# A nanobody on a MarR-family regulator: reading the interface one mutation at a time

Our target is a MarR-family transcriptional regulator from Salisediminibacterium: MSDEINHLLGYQLSLTAHLLQNEHNRRLSELDMTGAQSKAIYLLKRFGRQSQTALQERMYIKGSTMNGIIDSLDKKALIEKSDSASDRRVKEISLTESGIHMEEQIWGAIKELEEKLTSGLTDQEKEKMLEMLHTIQENVSDGHAIERK

Our starting binder is a nanobody of 124 residues: QVQLQESGGGLVQAGGSLRLSCAASGRTSWLQEFGWFRQAPGKEREFVAAVFGSGGSTYYADSVKGRFTISRDNAKNTVFLQMNSLKPEDTAVYYCAGERYFGLLEYLGIRVYWGKGTQVTVSS

Predicted complex (target, then binder):
């Protein structure tokens, strides 16, 4: 009679991911940031000054989308652009002091969401859940190379 | 599951050289970028060098450009960091890292694997 869709782990993971994306986006909007902009900020902090091409590769997005993100961050004074000393056709991107501060605020929002997400879970339960999620991620990705969108 | 194992750290005088190795095992085709990060006492972990894809594109932090060279041996699943003209400021624990990127723009969409680290000490 009933199809127990709510019992399926894949369905529950998809629903959980959707709810988390919505809540994270809502918290980022309070900082006047989109998810894409926050990812660019994170990668600029992690790897430092890098070409726009390298950032686009790490963002895993189309060039037109990358340009829009860069333009928005530049207008917010969160990044600075420069020509590469070795190839003037190459734009290099780095965080400003304001961009570094924004990265700290974004991490603060991420940590607050993490605490809310794991409320009621013990450290052992969290560690076990991480292990299971990593296993599932490997199972569904099965070593395939990631293609660009 | 991906495992990363560093080797080649040690003590060296300023101006000297070291070569770090990082052996990758497990589902190494899962990873799109391999790199080196370092952490000095009391400081945040910082980027040093990376190689994207099968070894075509390389990237370096400004502080190491011209002195360090990253390379990859795809047959052995090993990444190397040749460090020349070492300075006391290069003293740190060096970590091998592997990255996989996802197209999840609303959330970070990155999976990072770390080695245990190897100590590099440059004496003046």
């Amino acid at each position: 009679m009933s199809d127990e869709i709510n019992h399926l782990l894949g369905y529950q993971l998809s629903l959980t991911a959707h709810l988390l994306q919505n809540e994270h986006n809502r918290r980022l909007s309070e900082l006047d940031m989109t998810g894409a902009q926050s990812k660019a900020i994170y990668l600029l902090k992690r790897f430092g000054r890098q070409s726009q091409t390298a950032l686009q590769e790490r963002m895993y997005i189309k060039g037109s989308t990358m340009n829009g993100i860069i333009d928005s961050l530049d207008k917010k004074a969160l990044i600075e652009k420069s020509d590469s000393a070795s190839d003037r056709r190459v734009k290099e991107i780095s965080l400003t002091e304001s961009g570094i501060h924004m990265e700290e605020q974004i991490w603060g929002a991420i940590k607050e969401l993490e605490e809310k997400l794991t409320s009621g879970l013990t450290d052992q339960e969290k560690e076990k859940m991480l292990e299971m999620l990593h296993t599932i991620q490997e199972n569904v990705s099965d070593g395939h190379a990631i293609e660009r969108k | 599951q991906v495992q990363l194992q560093e080797s080649g750290g040690g003590l060296v005088q300023a101006g000297g050289s070291l070569r770090l190795s990082c052996a990758a095992s497990g589902r190494t085709s899962w990873l799109q970028e391999f790199g080196w990060f370092r952490q000095a006492p009391g400081k945040e972990r910082e980027f040093v060098a990376a190689v994207f894809g099968s070894g075509g594109s390389t990237y370096y932090a400004d502080s190491v450009k011209g002195r360090f060279t990253i390379s990859r041996d795809n047959a052995k699943n090993t990444v190397f960091l040749q460090m020349n003209s070492l300075k006391p400021e290069d003293t740190a624990v060096y970590y091998c890292a592997g990255e996989r990127y996802f197209g999840l723009l609303e959330y970070l969409g990155i999976r990072v694997y770390w080695g245990k680290g190897t100590q590099v000490t440059v004496s003046s």

Both chains are numbered sequentially from their first residue. MarR-family proteins are typically dimers that bind DNA to control transcription. Everything you see today, structures and binding outcomes alike, is computed from models of the complex and not measured.

The site is mostly helical. One part runs through the target's K39, Y42, L43, R46 and F47, with G35 and A36 nearby. Another holds A54, E57 and R58, followed by M59 and Y60. The edge is formed by I110 and by the C-terminal stretch Q137 to G143. So the nanobody meets greasy side chains, with positive charges at R46, R49 and R58 set among them.

In the starting model, E33 in CDR1 forms a salt bridge with the target's R58, and E99 in CDR3 forms one with R46. The long CDR3 supplies much of the remaining contact: Y101 packs on R58, I110 on Y42, and the backbone of F102 hydrogen-bonds to K39. Each mutant is compared with the template, the best design so far.

## 1. Q32N + G53W

The first mutant changes one residue in CDR1 and one in CDR2. Q32 only grazes the target's Y60 and I146, and G53 has no steady contact. Q32N shortens a polar side chain, while G53W puts a large aromatic ring where there was none.

The pair is expected to help, and this mutant becomes the template. Yet N32 still only brushes Y60, and W53 finds no lasting partner. The gains lie elsewhere: F52 packs on A54, Y101 adds Y60, and the backbone of L104 hydrogen-bonds to K39. Some contacts go, including the Y59 hydrogen bond to E57. The direct contacts of the two new residues don't explain the benefit.

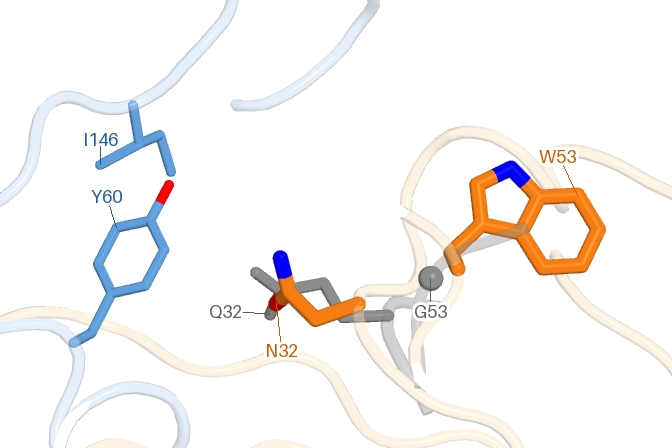
Q32N and G53W in close-up, with the old side chains gray, the new ones orange and the target's Y60 and I146 blue. Here and below, any dashes link polar atoms that lie close in one sampled model; the description keeps to bonds found in a majority of the models.

## 2. Y101F + F102L

Now two neighbors in CDR3. Y101 packs on the target's R58 and Y60. F102 packs on I146, and its backbone hydrogen-bonds to K39. Y101F removes just a hydroxyl; F102L swaps an aromatic ring for a smaller aliphatic side chain.

This mutant is expected to hurt badly, so the template stays. The model no longer settles on a reliable placement, which leaves no new contacts to read. Both changes keep the side chains hydrophobic, and the old contacts alone don't explain so large a loss or say which mutation matters more.

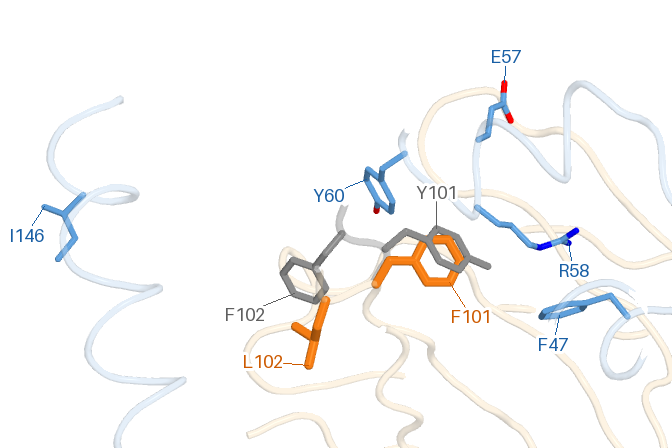
Y101F and F102L in close-up, with the target's F47, E57, R58, Y60 and I146.

## 3. R27N + Y101W + Y113F

Y101 changes again, this time to a larger aromatic. With it come R27N in CDR1 and Y113F at the end of CDR3. R27 is busy: its side chain hydrogen-bonds to the backbone of the target's E138 and S141 and forms a salt bridge with D142. Y113 merely grazes E138.

The trio is expected to hurt badly, and we keep the template. Again there is no dependable pose. Asparagine carries no charge to pair with D142, so losing that salt bridge may contribute, but three mutations arrive together and none can be blamed alone.

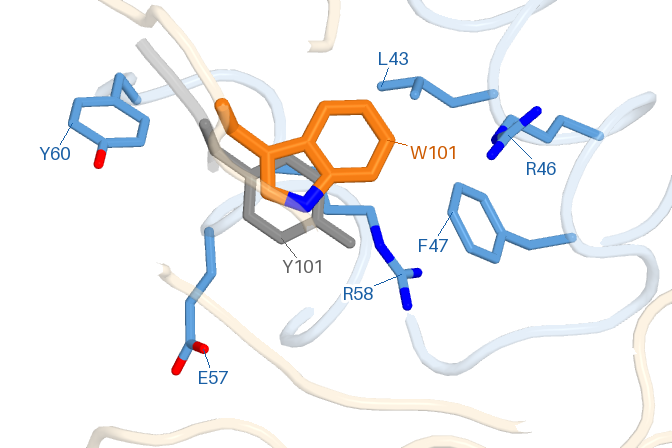
Y101W in close-up, with the target's L43, R46, F47, E57, R58 and Y60.

## 4. N32Y + A50Y

Here two small residues each become tyrosine. N32 in CDR1 lightly touches the target's Y60, and A50 in CDR2 lightly touches R58. Neither does much in the template, so the question is whether there is room for more.

The prediction is a large loss, and the template is unchanged. No trustworthy pose comes back. Two bulky rings replacing small side chains may crowd the interface, though the pair doesn't tell us which ring is the problem.

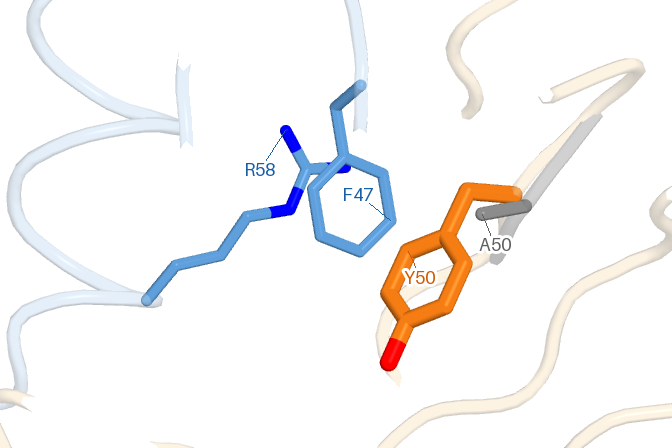
A50Y in close-up, the mutant laid onto the earlier design's pose, with the target's F47 and R58.

## 5. Y107W + Y113W

Both mutations are in CDR3. Y107 packs on the target's L20 and H24, and its side chain hydrogen-bonds to the backbone of L20. Y113 still only skims E138. Each tyrosine becomes a tryptophan.

Little change is expected, and the template stays. The binder's W107 now packs on H24, I110 and the target's own W107, while the binder's W113 has no steady contact. I110 of the binder gains Y42 and L43, but the backbone hydrogen bond from L104 to K39 disappears. A plausible reading is that a large aromatic at 107 still suits this greasy pocket, with gains and losses roughly balancing.

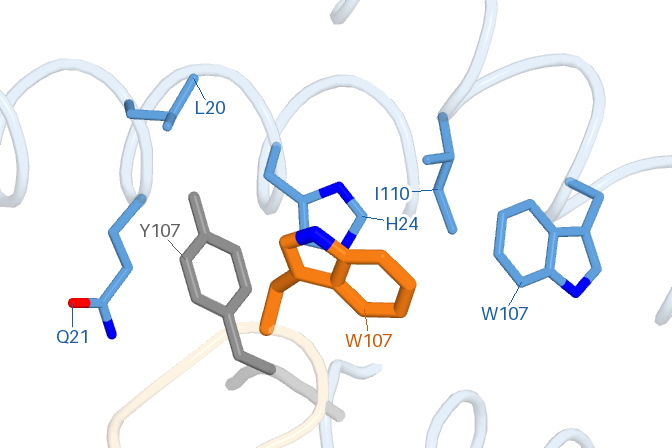
Y107W in close-up, with the target's L20, Q21, H24, W107 and I110.

## 6. Y59L + E99F + L104E

This mutant trades polarity in both directions. In CDR2, Y59 packs on the target's A54. In CDR3, E99 forms a salt bridge with R46 and also packs on F47, while L104 offers its backbone to K39. Y59L and E99F bring in hydrophobic side chains; L104E brings in a charge.

The trio is expected to help, and it becomes the new template. The pose shifts. L59 packs on F47 and Q50, F99 keeps F47 without the R46 salt bridge, and E104 has no steady contact. A likely reason is that two greasy side chains suit the target's F47 better, but the three mutations aren't separated.

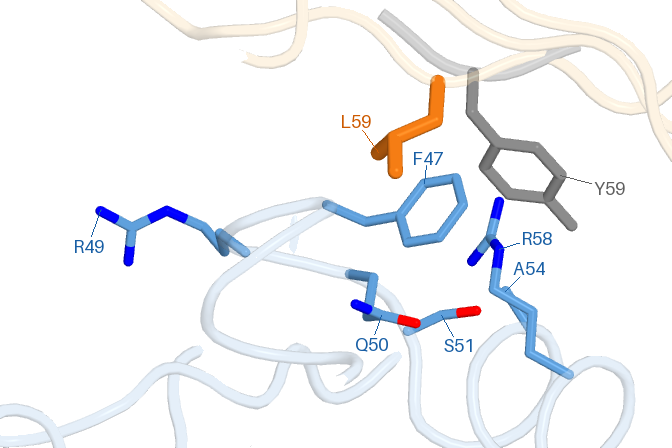
Y59L in close-up, with the target's F47, R49, Q50, S51, A54 and R58.

## 7. W30S + N32S + L59E

Two CDR1 residues become serine, and the new L59 becomes glutamate. W30 packs on the target's S141 and D142, N32 grazes Y60, and L59 packs on F47 and Q50.

The outcome is about even, so the template holds. S30 and S32 scarcely touch the target, but E59 hydrogen-bonds to S51 and packs on A54. The backbone of S29 also picks up a hydrogen bond to R148. These new contacts may offset the lost tryptophan and leucine packing. Position 59 seems able to work in more than one way.

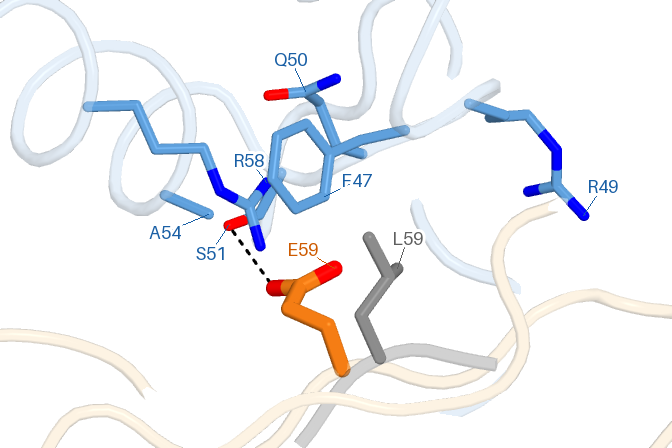
L59E in close-up, with the target's F47, R49, Q50, S51, A54 and R58.

## 8. E33Q + F99Q

Two central residues become glutamine. E33 in CDR1 holds its salt bridge with the target's R58. F99 in CDR3 packs on F47.

The pair is expected to hurt badly, and the template remains. No firm pose survives. Glutamine is neutral, so it can't keep the salt bridge, and it is more polar than phenylalanine against F47. Either loss could matter; this mutant doesn't divide the cost.

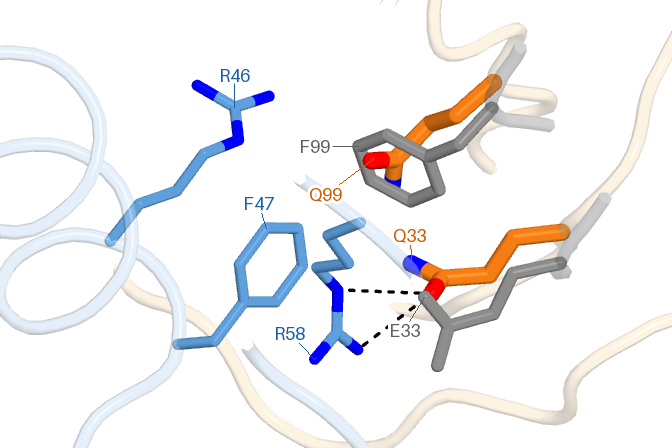
E33Q and F99Q in close-up, with the target's R46, F47 and R58.

## 9. A50V + Y107K + G109Q

A50 now packs on the target's F47. Y107 packs on L20, H24 and I110, and G109 brushes K39. The mutant adds a little bulk at 50, a positive charge at 107 and a polar side chain at 109.

It is expected to hurt, and the template stays. V50 keeps F47 and Q109 still only brushes K39, but K107 has no steady contact. The pose shifts too, and F102 loses its backbone hydrogen bond to K39. The likeliest reason is that a charged lysine is a poor replacement for tyrosine in a largely hydrophobic pocket, although the other two mutations come along.

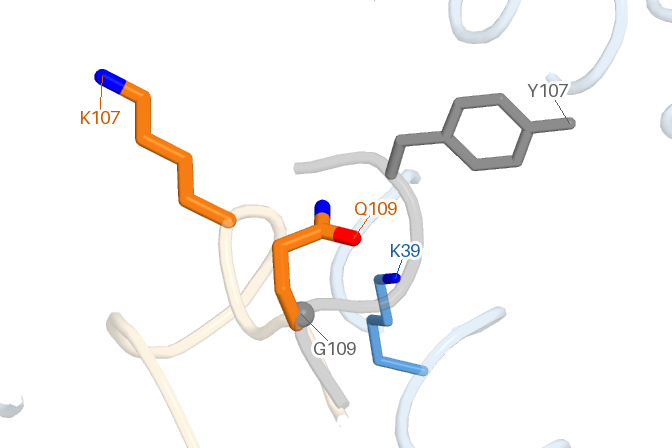
Y107K and G109Q in close-up, the old binder laid onto the new pose, with the target's K39.

## 10. N32Y + Y107Q

N32Y returns, now paired with a neutral polar residue at 107. In the template, N32 grazes the target's Y60, while Y107 packs on L20, H24 and I110.

This mutant is also expected to hurt, so nothing carries forward. Y32 actually gains contacts, hydrogen-bonding to E57 and packing on E57 and I146. Q107 only grazes Q21 and K39. Losing the hydrophobic packing at 107 is a reasonable explanation, and the new contacts at 32 evidently don't make up the difference.

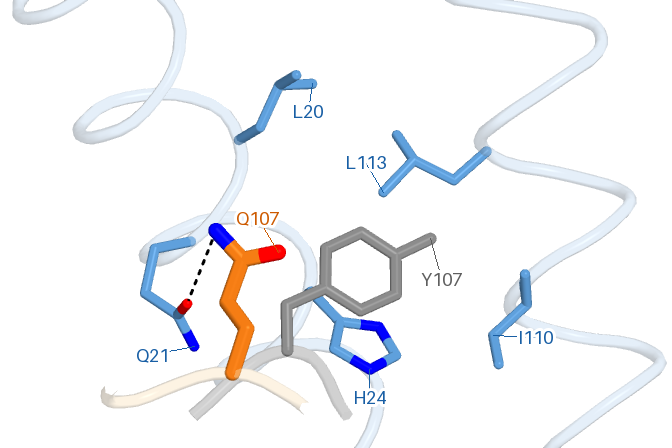
Y107Q in close-up, with the target's L20, Q21, H24, I110 and L113.

## 11. N32G + L59P + Y101V

This mutant touches all three CDRs. N32 lightly meets the target's Y60, L59 packs on F47 and Q50, and Y101 packs on R58 and Y60. All three side chains are replaced, by glycine, proline and valine.

A large loss is expected, and the template is kept. This time there is a pose to inspect. P59 barely reaches R58, and G32 only skims I146. V101 packs on K39, R58 and M59, but no longer on Y60. The smaller, non-aromatic valine and the lost packing at 59 may both contribute, with no way to rank them.

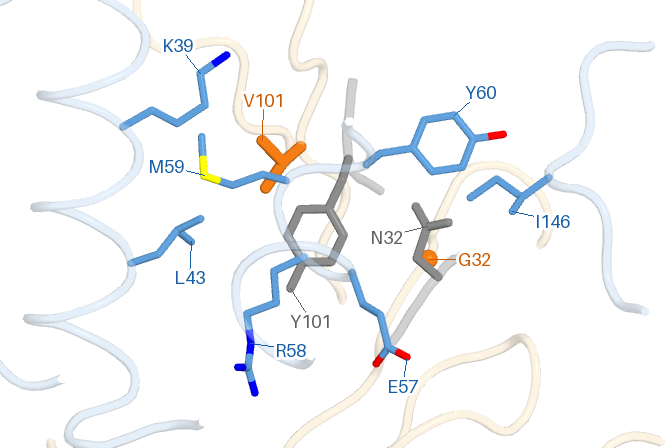
Y101V and N32G in close-up, with the target's K39, L43, E57, R58, M59, Y60 and I146.

## 12. E106S + Y107L

We return to CDR3. E106 packs on the target's Q21 and hydrogen-bonds to N25. Y107 packs on L20, H24 and I110. E106S removes a charge and shortens the side chain; Y107L replaces an aromatic with a smaller hydrophobic.

The pair is expected to help, and it becomes the template. S106 barely touches G35 and K39, while L107 packs on Y42. Elsewhere, E33 and F37 gain packing on F47 and R46 respectively, and the backbone of E104 hydrogen-bonds to K39. R27 loses its salt bridge with D142. Leucine's hydrophobic character probably suits this region, but the benefit belongs to the pair.

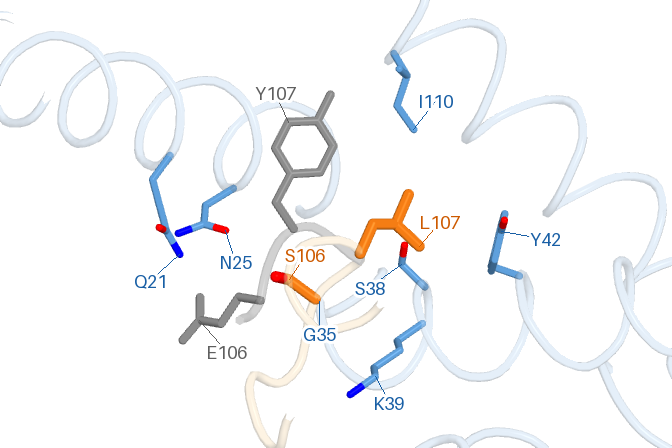
Y107L and E106S in close-up, with the target's Q21, N25, G35, S38, K39, Y42 and I110.

## 13. F99I + V112L

Both mutations in this CDR3 mutant exchange one hydrophobic residue for another. F99 packs on the target's F47, and V112 lightly touches Y42.

No real change is expected, and the template stands. I99 still packs on F47, and L112 still only grazes Y42. The preserved greasy character probably explains the flat result: at 99, an aromatic ring doesn't look essential.

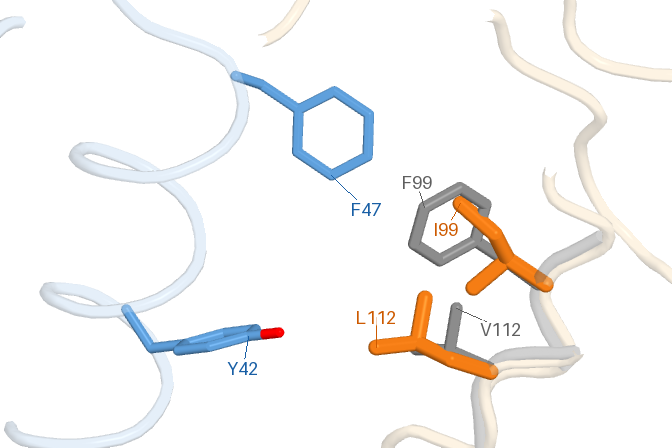
F99I and V112L in close-up, with the target's Y42 and F47.

## 14. F99H + L105P

Position 99 changes again, now to histidine, alongside L105P. F99 packs on the target's F47. L105 packs on A36 and pairs with it backbone to backbone.

The result is level with the template, which stays. H99 keeps F47 and adds a hydrogen bond to R46. P105 retains both the packing and the backbone hydrogen bond with A36. Keeping these contacts may be why the mutant holds its ground, even as W30 loses S141 and D142.

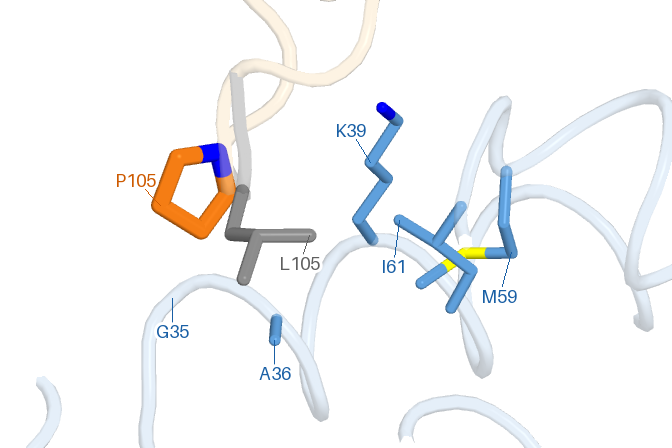
L105P in close-up, with the target's G35, A36, K39, M59 and I61.

## 15. W30S + F52W

W30S comes back, paired with a larger aromatic in CDR2. W30 packs on the target's S141 and D142; F52 packs on A54, E57 and R58.

Again the prediction is roughly neutral, and we hold the template. S30 has no steady contact. W52 keeps E57 and R58 but lets go of A54. An aromatic side chain remains at 52, which may help preserve binding in the model.

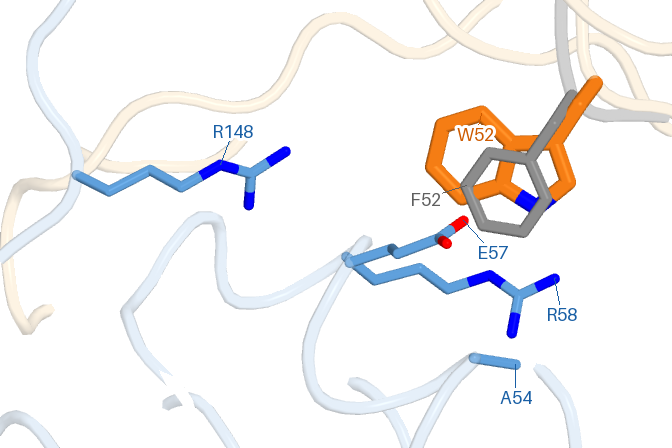
F52W in close-up, with the target's A54, E57, R58 and R148.

## 16. E33D + G103N + L108I

Here E33 keeps its charge but loses length. It packs on the target's F47 and forms the salt bridge with R58. In CDR3, G103 brushes K39, M59, Y60 and I61, while L108 skims Q21.

The trio is expected to hurt badly, and the template survives. D33 barely touches R58. N103 packs on I146, and I108 gains packing on Y42 and a backbone hydrogen bond to K39, yet these gains don't rescue the mutant. Aspartate's shorter side chain may be what costs the salt bridge, though the other two mutations could also contribute.

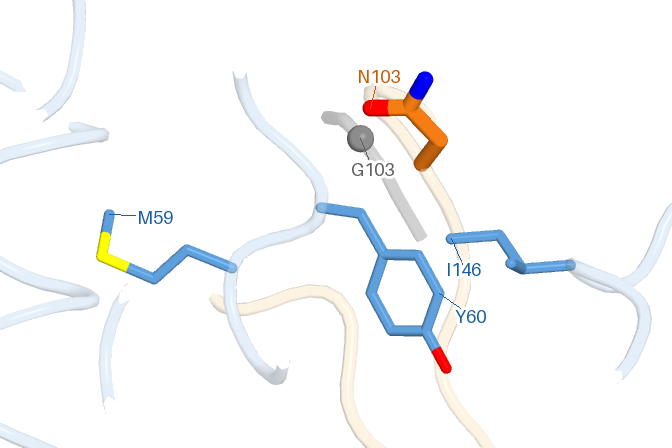
G103N in close-up, with the target's M59, Y60 and I146.

## The design we end with

The best design is the mutant from trial 12. It carries Q32N, G53W, Y59L, E99F, L104E, E106S and Y107L, and is predicted to bind far better than the start: QVQLQESGGGLVQAGGSLRLSCAASGRTSWLNEFGWFRQAPGKEREFVAAVFWSGGSTLYADSVKGRFTISRDNAKNTVFLQMNSLKPEDTAVYYCAGFRYFGELSLLGIRVYWGKGTQVTVSS

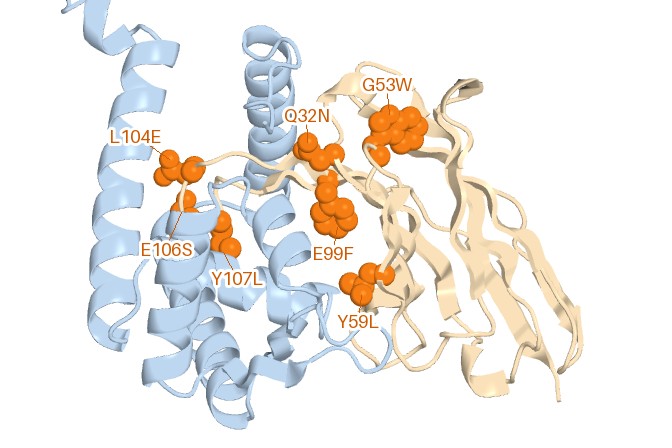
The whole final complex, with the target pale blue, the binder pale orange, and the side chains that differ from the start shown as orange spheres.

## What this target wants from a binder

The predictions favor a negative charge of the right length at binder position 33, facing the target's R58. Both glutamine and aspartate there appear in badly losing mutants, so glutamate is the safest choice, even though neither change is tested alone.

Around the target's F47, they favor hydrophobic contact. At 99, phenylalanine and isoleucine serve about equally, and histidine is tolerated; glutamine appears only in a losing pair. At 59, leucine works and glutamate can substitute, but proline is a risk. A50 is best left small, since tyrosine and valine both arrive in losing combinations.

Position 107 wants a hydrophobic or aromatic side chain. Tyrosine, tryptophan and leucine all serve, whereas lysine and glutamine each come with a predicted loss. Keep Y101 as well: phenylalanine, tryptophan and valine all sit in badly losing mutants, always with company.

Other positions give more room. W30 can become serine, F52 can become tryptophan, and L105 can become proline without much predicted change in the combinations tried. At 32, asparagine and serine are acceptable, while tyrosine and glycine appear only in losing mutants. The benefit of G53W remains unexplained by its contacts. So the advice the predictions favor is to protect E33 and Y101, keep 99 and 107 largely hydrophobic, and avoid extra bulk at 50.